A phenylalanine on a helix of the target, a winged helix-turn-helix transcriptional regulator from Actinomycetes, is the most distinctive residue of this site. From there the surface runs past several arginines and a proline to a short loop and the start of another helix.

Target sequence: MPPTPETAFRIGQTLRELLRLAPEIHATLARRVGIGVTDLIALDHVTASDTPLGVVELGNRLGIRSASATVLVDRLTAAGHLERVPHETDRRRITVRPTDAARTDALEALGPLVPKILEVVGKLDADSAEEILVFLQEISATLTAFCAAFSEWNHNVSVVKTPNV

The starting design, a 71-residue minibinder: MTELEKEIEKDLEEFKKEMLEEAKKYEEELKKADGYDKEEYEYLLRQNKIDYVLYSAMYAEDLKMAKEAAQ

In silico complex, binder last:
């Protein structure tokens, strides 16, 4: 049986509220680690990437200029959070990945949160938990596809003239 | 006006009020912040303004769809 319109609205609203918390979670984790919030977001991008990221690519993901990304990478490398890694096929190219210390700091910063989430999940029965897992995976895939499609659109329409002030 | 429409309008009003109060708080904190605190409040304020526009538009669409379903 499909949900009522009221239930469907509430589910959508709750998802939006969860997504809206991400900035405050980032700020909280950055304070707990003792770094800037842009630094934390950079580490998150590098950690989430399947391959080491170039400095220009990292800057693009952060929405900052290349020069600012270089300063950020230098700062995080000096602090022991990032390490430079030669590109697999072009050893003159440099990419970055997180250090073990950065991973340890992230785990410690998340330590108070993870057990509380697991306690909430533990209240579900197995069938309900499985249904929720599948639903969240489908939402995640939907959001990922939306981001990928927007990125391709932006690439194809990269020049947009704006009137001079 | 249906009960769903009333619920959506109430939630939108509460959302707008909360986001504007939050923005004012961040703007006040930003005036006296430096270092990482300044970076933090700049980030939070920017995200608040993006979220305000985005979710206000999504609420408007929710309301439009609820009105159409009631016809």
């Amino acid at each position: 049986m499909p949900p009522t319109p009221e239930t469907a609205f509430r589910i959508g609203q709750t998802l939006r509220e969860l997504l809206r918390l991400a900035p405050e979670i980032h700020a909280t984790l950055a304070r707990r680690v003792g770094i800037g919030v842009t630094d934390l977001i950079a580490l998150d991008h590098v950690t989430a990437s399947d391959t080491p990221l170039g400095v220009v690519e990292l800057g693009n993901r952060l929405g900052i200029r290349s020069a600012s990304a270089t300063v950020l990478v230098d700062r995080l490398t000096a602090a022991g959070h990032l390490e430079r890694v030669p590109h697999e096929t072009d050893r003159r190219r440099i990419t970055v990945r997180p250090t073990d210390a950065a991973r340890t700091d992230a785990l410690e910063a998340l330590g108070p949160l993870v057990p509380k989430i697991l306690e909430v999940v533990g209240k579900l029965d197995a069938d309900s938990a499985e249904e929720i897992l599948v639903f969240l995976q489908e939402i995640s895939a939907t959001l990922t596809a939306f981001c990928a499609a927007f990125s391709e659109w932006n690439h194809n329409v990269s020049v947009v003239k704006t009137p001079n002030v | 006006m249906t009960e769903l429409e009333k619920e959506i309008e109430k939630d939108l009003e509460e959302f707008k009020k909360e986001m504007l109060e939050e923005a004012k708080k961040y703007e006040e904190e930003l005036k006296k912040a430096d270092g990482y605190d300044k970076e933090e409040y700049e980030y939070l304020l920017r995200q608040n303004k993006i979220d305000y526009v985005l979710y206000s538009a999504m609420y408007a669409e929710d309301l439009k769809m609820a009105k159409e379903a009631a016809q």

All structures here were predicted, and the binding outcomes were computed from them rather than measured. Each variant was made from, and compared with, the best design so far, which I call the parent.

Predicted binding dropped sharply with I8V/Y36N/M58Q. In the parent, I8 on binder helix 1 touched that phenylalanine, target F9. On helix 2, Y36 lay against target loop residues I35 and G36, and M58 against target R16. The variant could not be placed reliably. Lost packing is a plausible cause, but no single mutation can be blamed.

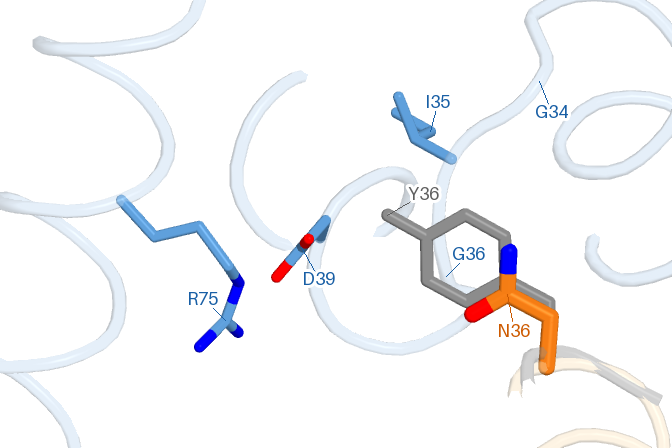
Y36N near target I35 and G36, with the old side chain gray, the new one orange and target residues blue. Here and below, any dashes link polar atoms that lie close in one sampled model; the description keeps to bonds found in a majority of the models.

In the E39I variant, modelled recognition was far poorer. Binder E39 had rested against target G36 and V37, hydrogen bonding to the backbone of V37 and T38 and to the T38 side chain. A carboxylate suits the free backbone NH groups at the start of a helix. Isoleucine cannot accept such bonds, which may be why no dependable pose emerged.

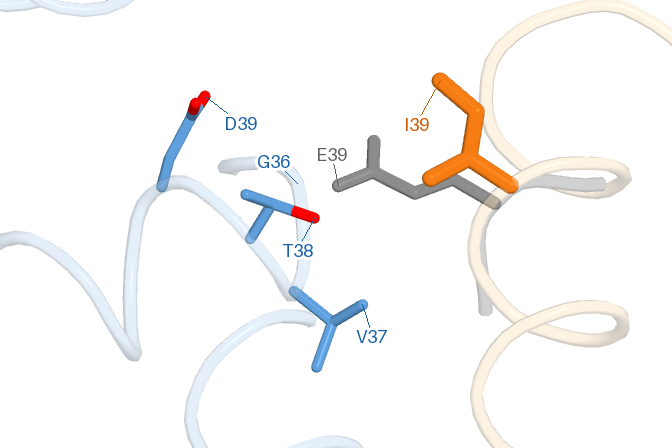
E39I laid onto the parent's pose, beside target G36, V37 and T38.

With E39N, the target was expected to be held much more weakly, and placement was again uncertain. Asparagine can form hydrogen bonds but is shorter and neutral, so I infer that the position needs glutamate's reach, its charge, or both.

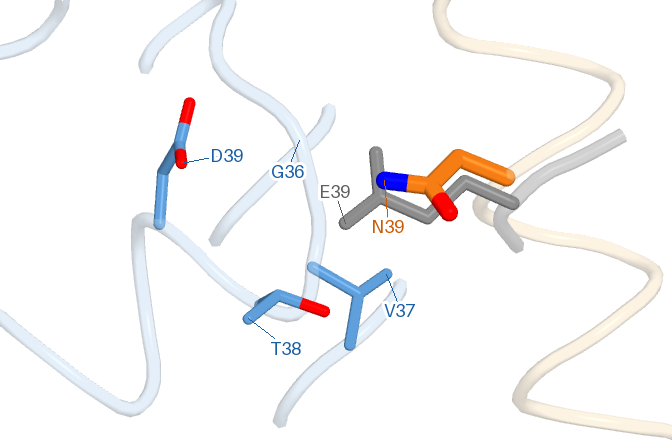
E39N beside target G36, V37 and T38.

E7L came out ahead of the parent in the predictions and was carried forward. Binder E7 had touched target F9 and formed a salt bridge with R10. Leucine gave up the bridge but packed against target E6, F9 and R10. Nonpolar cover around the ring was apparently worth more than the ion pair.

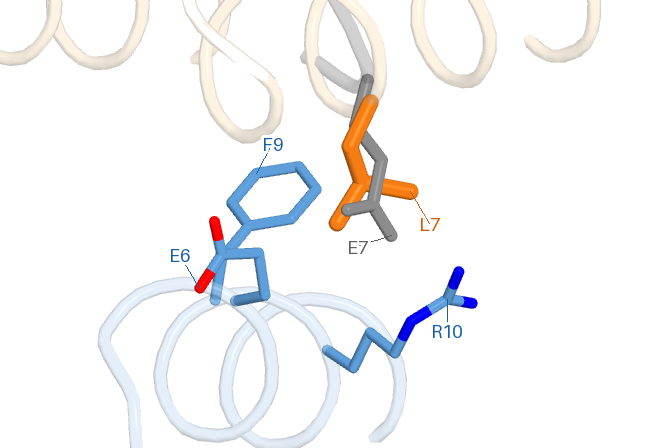
E7L with target E6, F9 and R10.

I read I8E/F15E as a large predicted loss. Binder I8 had contacted target F9, and F15 had lain against target R20. The variant gave no trustworthy pose. Glutamate might seem a natural partner for arginine, but charging both hydrophobic positions probably cost too much packing.

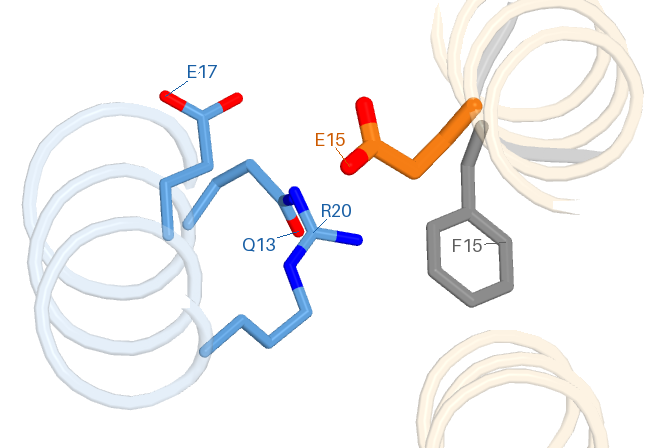
F15E laid onto the parent's pose, near target Q13, E17 and R20.

Computationally, D11S/V53I bound better than the parent and replaced it. By then, binder D11 contacted only target F9. Serine kept that contact and added a hydrogen bond to target Q13, while binder E18 gained a salt bridge with target R20. Position 53 made no consistent contact with either side chain, so serine is the likelier contributor, though it was never tested alone.

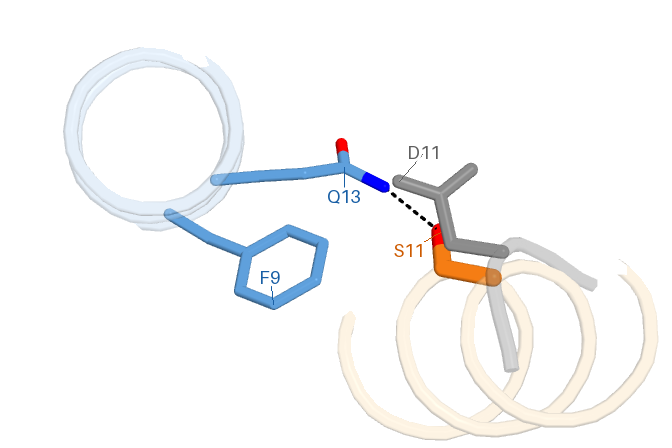
D11S with target F9 and Q13.

Given E39M/D62W, predicted binding fell steeply, with no reliable pose. Methionine could not reproduce E39's hydrogen bonds to target V37 and T38. Binder D62 had touched target F9 and paired with R16, and tryptophan removed the charge for that pairing. Either loss could have mattered.

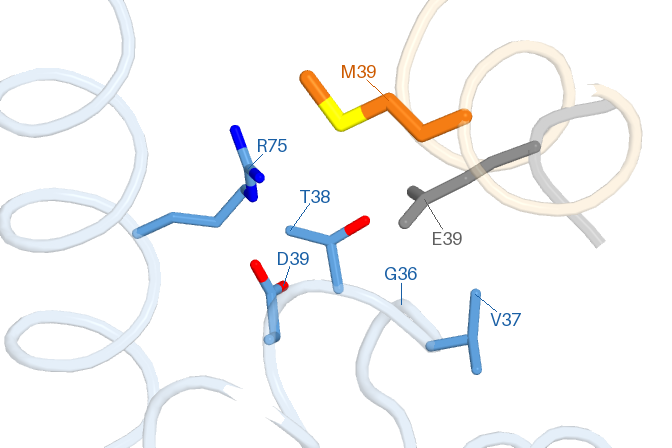
E39M near target G36, V37 and T38.

In the L7Q/Y55Q variant, computed recognition was poorer. Binder position 7 kept target F9 but lost E6 and R10, while position 55 kept target R16 but lost R20. The flexible, polar glutamines seemed to cover less of the target helix than leucine and an aromatic ring had.

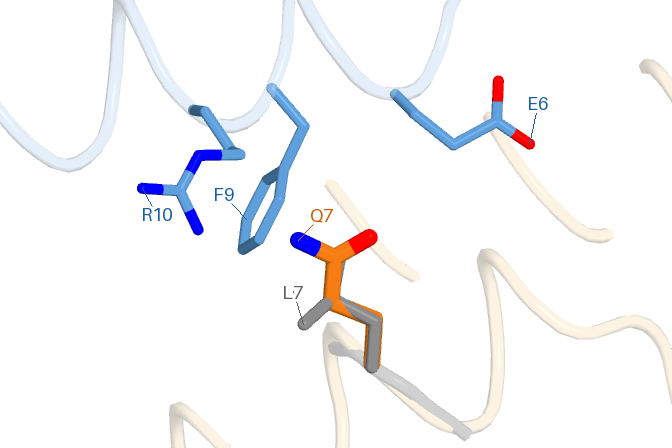
L7Q with target E6, F9 and R10.

With L4K/Y36S, the modelled hold on the target was far weaker. Binder L4 had spanned target P5, E6 and F9, whereas lysine reached only P5. Serine lost touch with target I35 and G36, and binder E39 lost its bond to the V37 backbone. Loosening both ends of the interface together may explain the size of the drop.

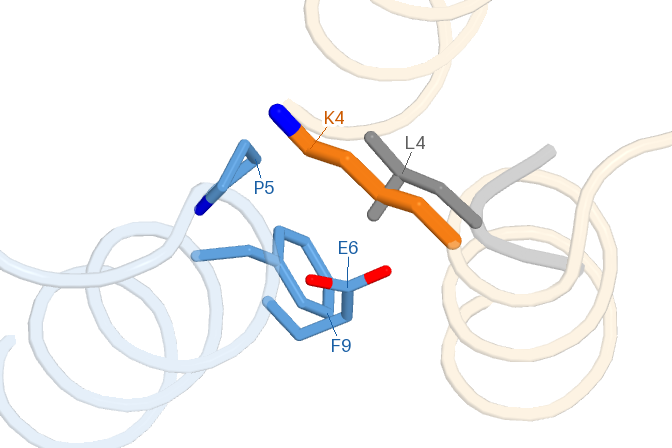
L4K with target P5, E6 and F9.

E22K/Y36F/D51H finished ahead in the predictions and became the parent. Binder E22 had sat close to the like-charged target E24, and lysine turned that into a salt bridge. F36 kept the packing on target I35 and G36, suggesting that the tyrosine hydroxyl was dispensable. H51 retained target R20 and added P23. The charge reversal is an appealing explanation, but the three mutations were not separated.

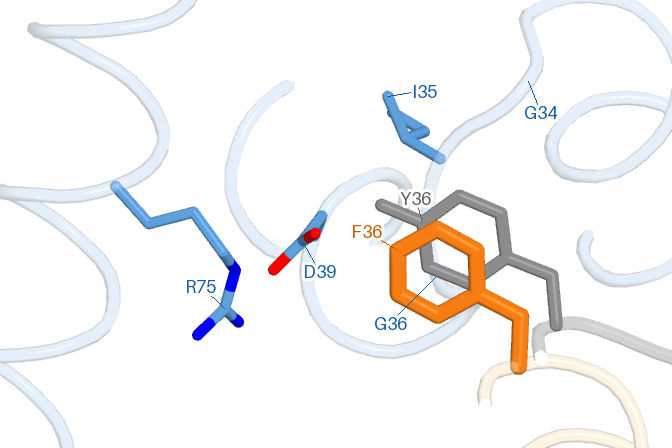
Y36F near target G34, I35 and G36.

L7I/F36R/E39R amounted to a heavy loss in computed binding. I7 no longer reached target R10. R36 kept its loop contacts and added a hydrogen bond to the target G34 backbone, and binder Y26 bonded to target E24. R39, however, had no lasting contact at all, which makes it my main suspect given the single mutations there.

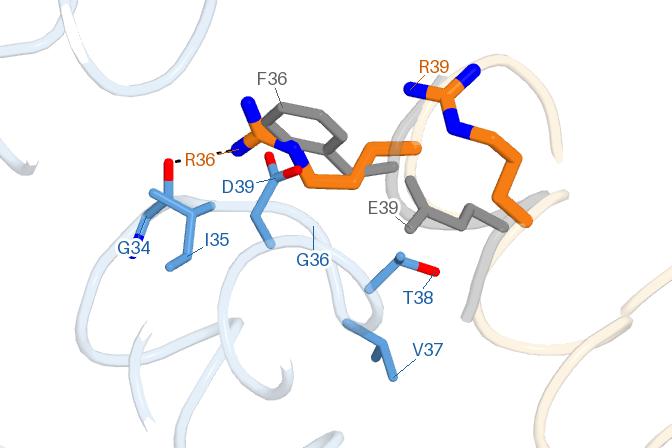
F36R and E39R along target G34 through D39.

Computationally, Q47Y bound comparably to the parent and was not kept. Both side chains touched only target P23, so the larger ring found no additional partner.

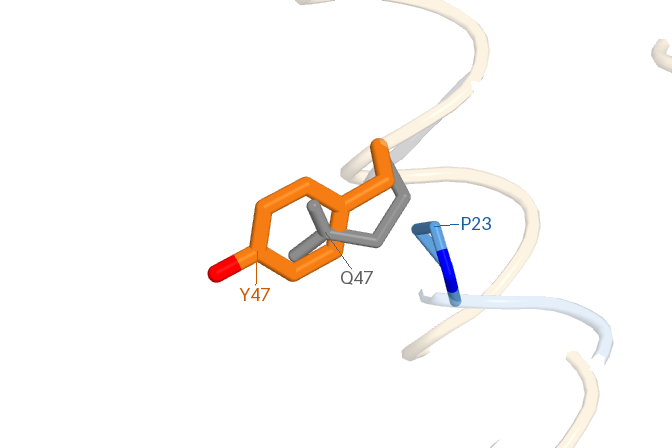
Q47Y beside target P23.

Given L7E/I50A/D62H, predicted binding fell a long way. E7 recovered its salt bridge with target R10 but gave up leucine's wider packing. H62 stayed against target F9 without the bridge to R16, and binder Y59 lost its hydrogen bond to target Q13. Position 50 had no regular target contact before or after. The result fit the earlier preference for L7, though the other mutations may have contributed.

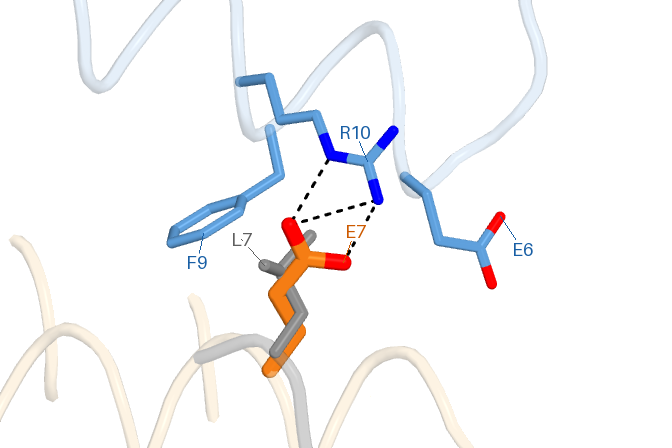
L7E with target E6, F9 and R10.

In the Y43Q variant, modelled recognition was much poorer. Binder Y43 had nestled among target P23, V37 and I41 and hydrogen bonded to H26. Glutamine kept target V37 and bonded to the P23 backbone, but lost I41 and H26. Binder F36 picked up target G34, while E39 lost its bond to the V37 backbone. The tyrosine probably both filled this hollow and steadied its neighbour.

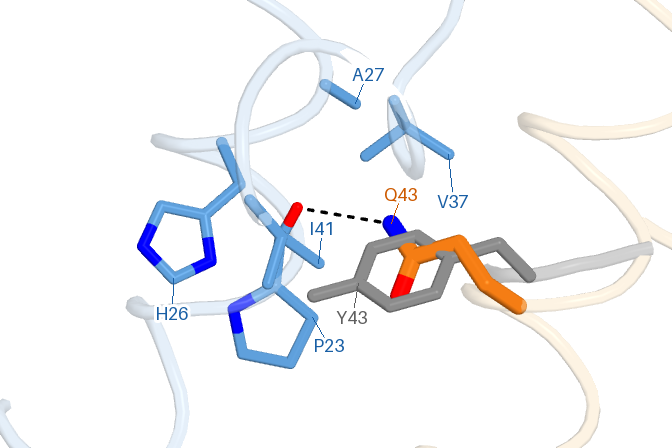
Y43Q among target P23, H26, V37 and I41.

With S11W, the target was predicted to be held more weakly. Tryptophan touched target F9, R10 and Q13 but gave up serine's hydrogen bond to Q13. Although binder Y26 gained a bond to target E24, L7 lost target F9 and R10, and Y59 also lost F9. The bulky ring seems to have crowded out useful contacts.

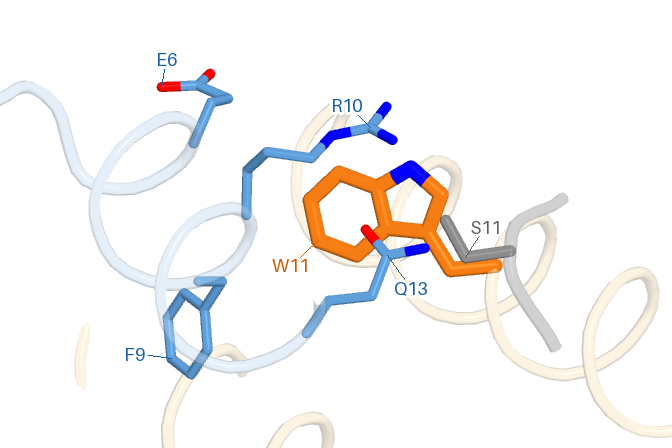
S11W with target F9, R10 and Q13.

I8K/E39K/Y55F came out far behind the parent in the predictions. K8 still touched target F9, and F55 still lay on target R16 and R20, but K39 kept none of glutamate's contacts. Binder D62 also lost target F9 and its bridge to R16. New contacts from binder Y26 to target E24 and from Y59 to target R16 did not compensate. I suspect position 39 again, though it was not isolated here.

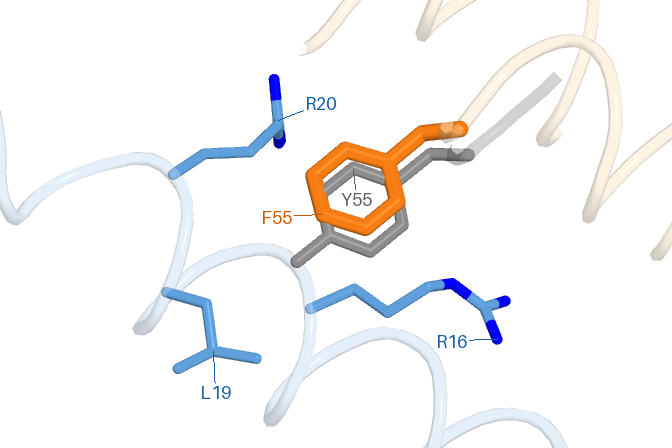
Y55F with target R16, L19 and R20.

As I see it, F36L was a non-event for predicted binding, and the parent stayed. Leucine kept target I35 and lost G36, suggesting that a hydrophobic contact with I35 was enough without a ring.

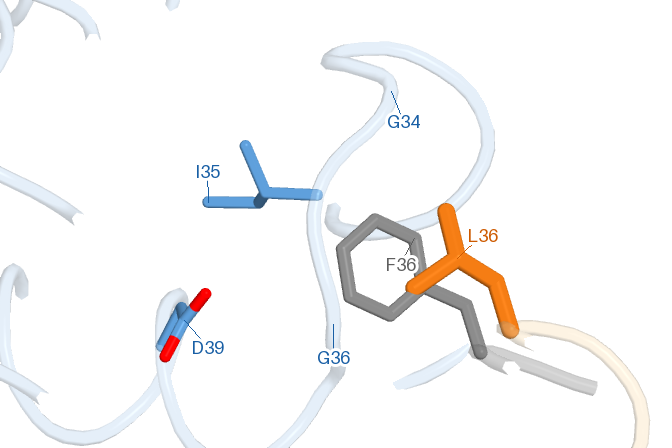
F36L beside target G34, I35 and G36.

The best design overall carried E7L/D11S/E22K/Y36F/D51H/V53I and was predicted to bind far better than the start.

Its sequence: MTELEKLIEKSLEEFKKEMLEKAKKYEEELKKADGFDKEEYEYLLRQNKIHYILYSAMYAEDLKMAKEAAQ

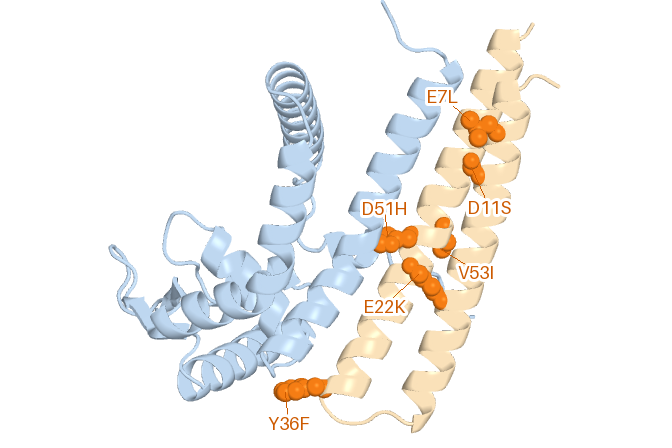
The final complex, with the target pale blue, the binder pale orange and side chains that differ from the start as orange spheres.

For this target, the predictions favor keeping binder E39 bonded to target V37 and T38, and binder Y43 among target P23, H26, V37 and I41. Single mutations at either position were very costly. Around target F9 they favor leucine at binder position 7 and a small polar residue such as serine at 11.

With less certainty, since the evidence came mostly from combined mutations, they favor hydrophobic residues at binder positions 4, 8 and 15, and phenylalanine or leucine at 36 against target I35. The same caution applies to binder K22 opposite target E24, D62 opposite target R16, and H51 and Y55 against target R20. I would avoid replacing binder E39 or Y43, putting a bulky ring at 11, or trading hydrophobic packing for charge merely because a target arginine is nearby.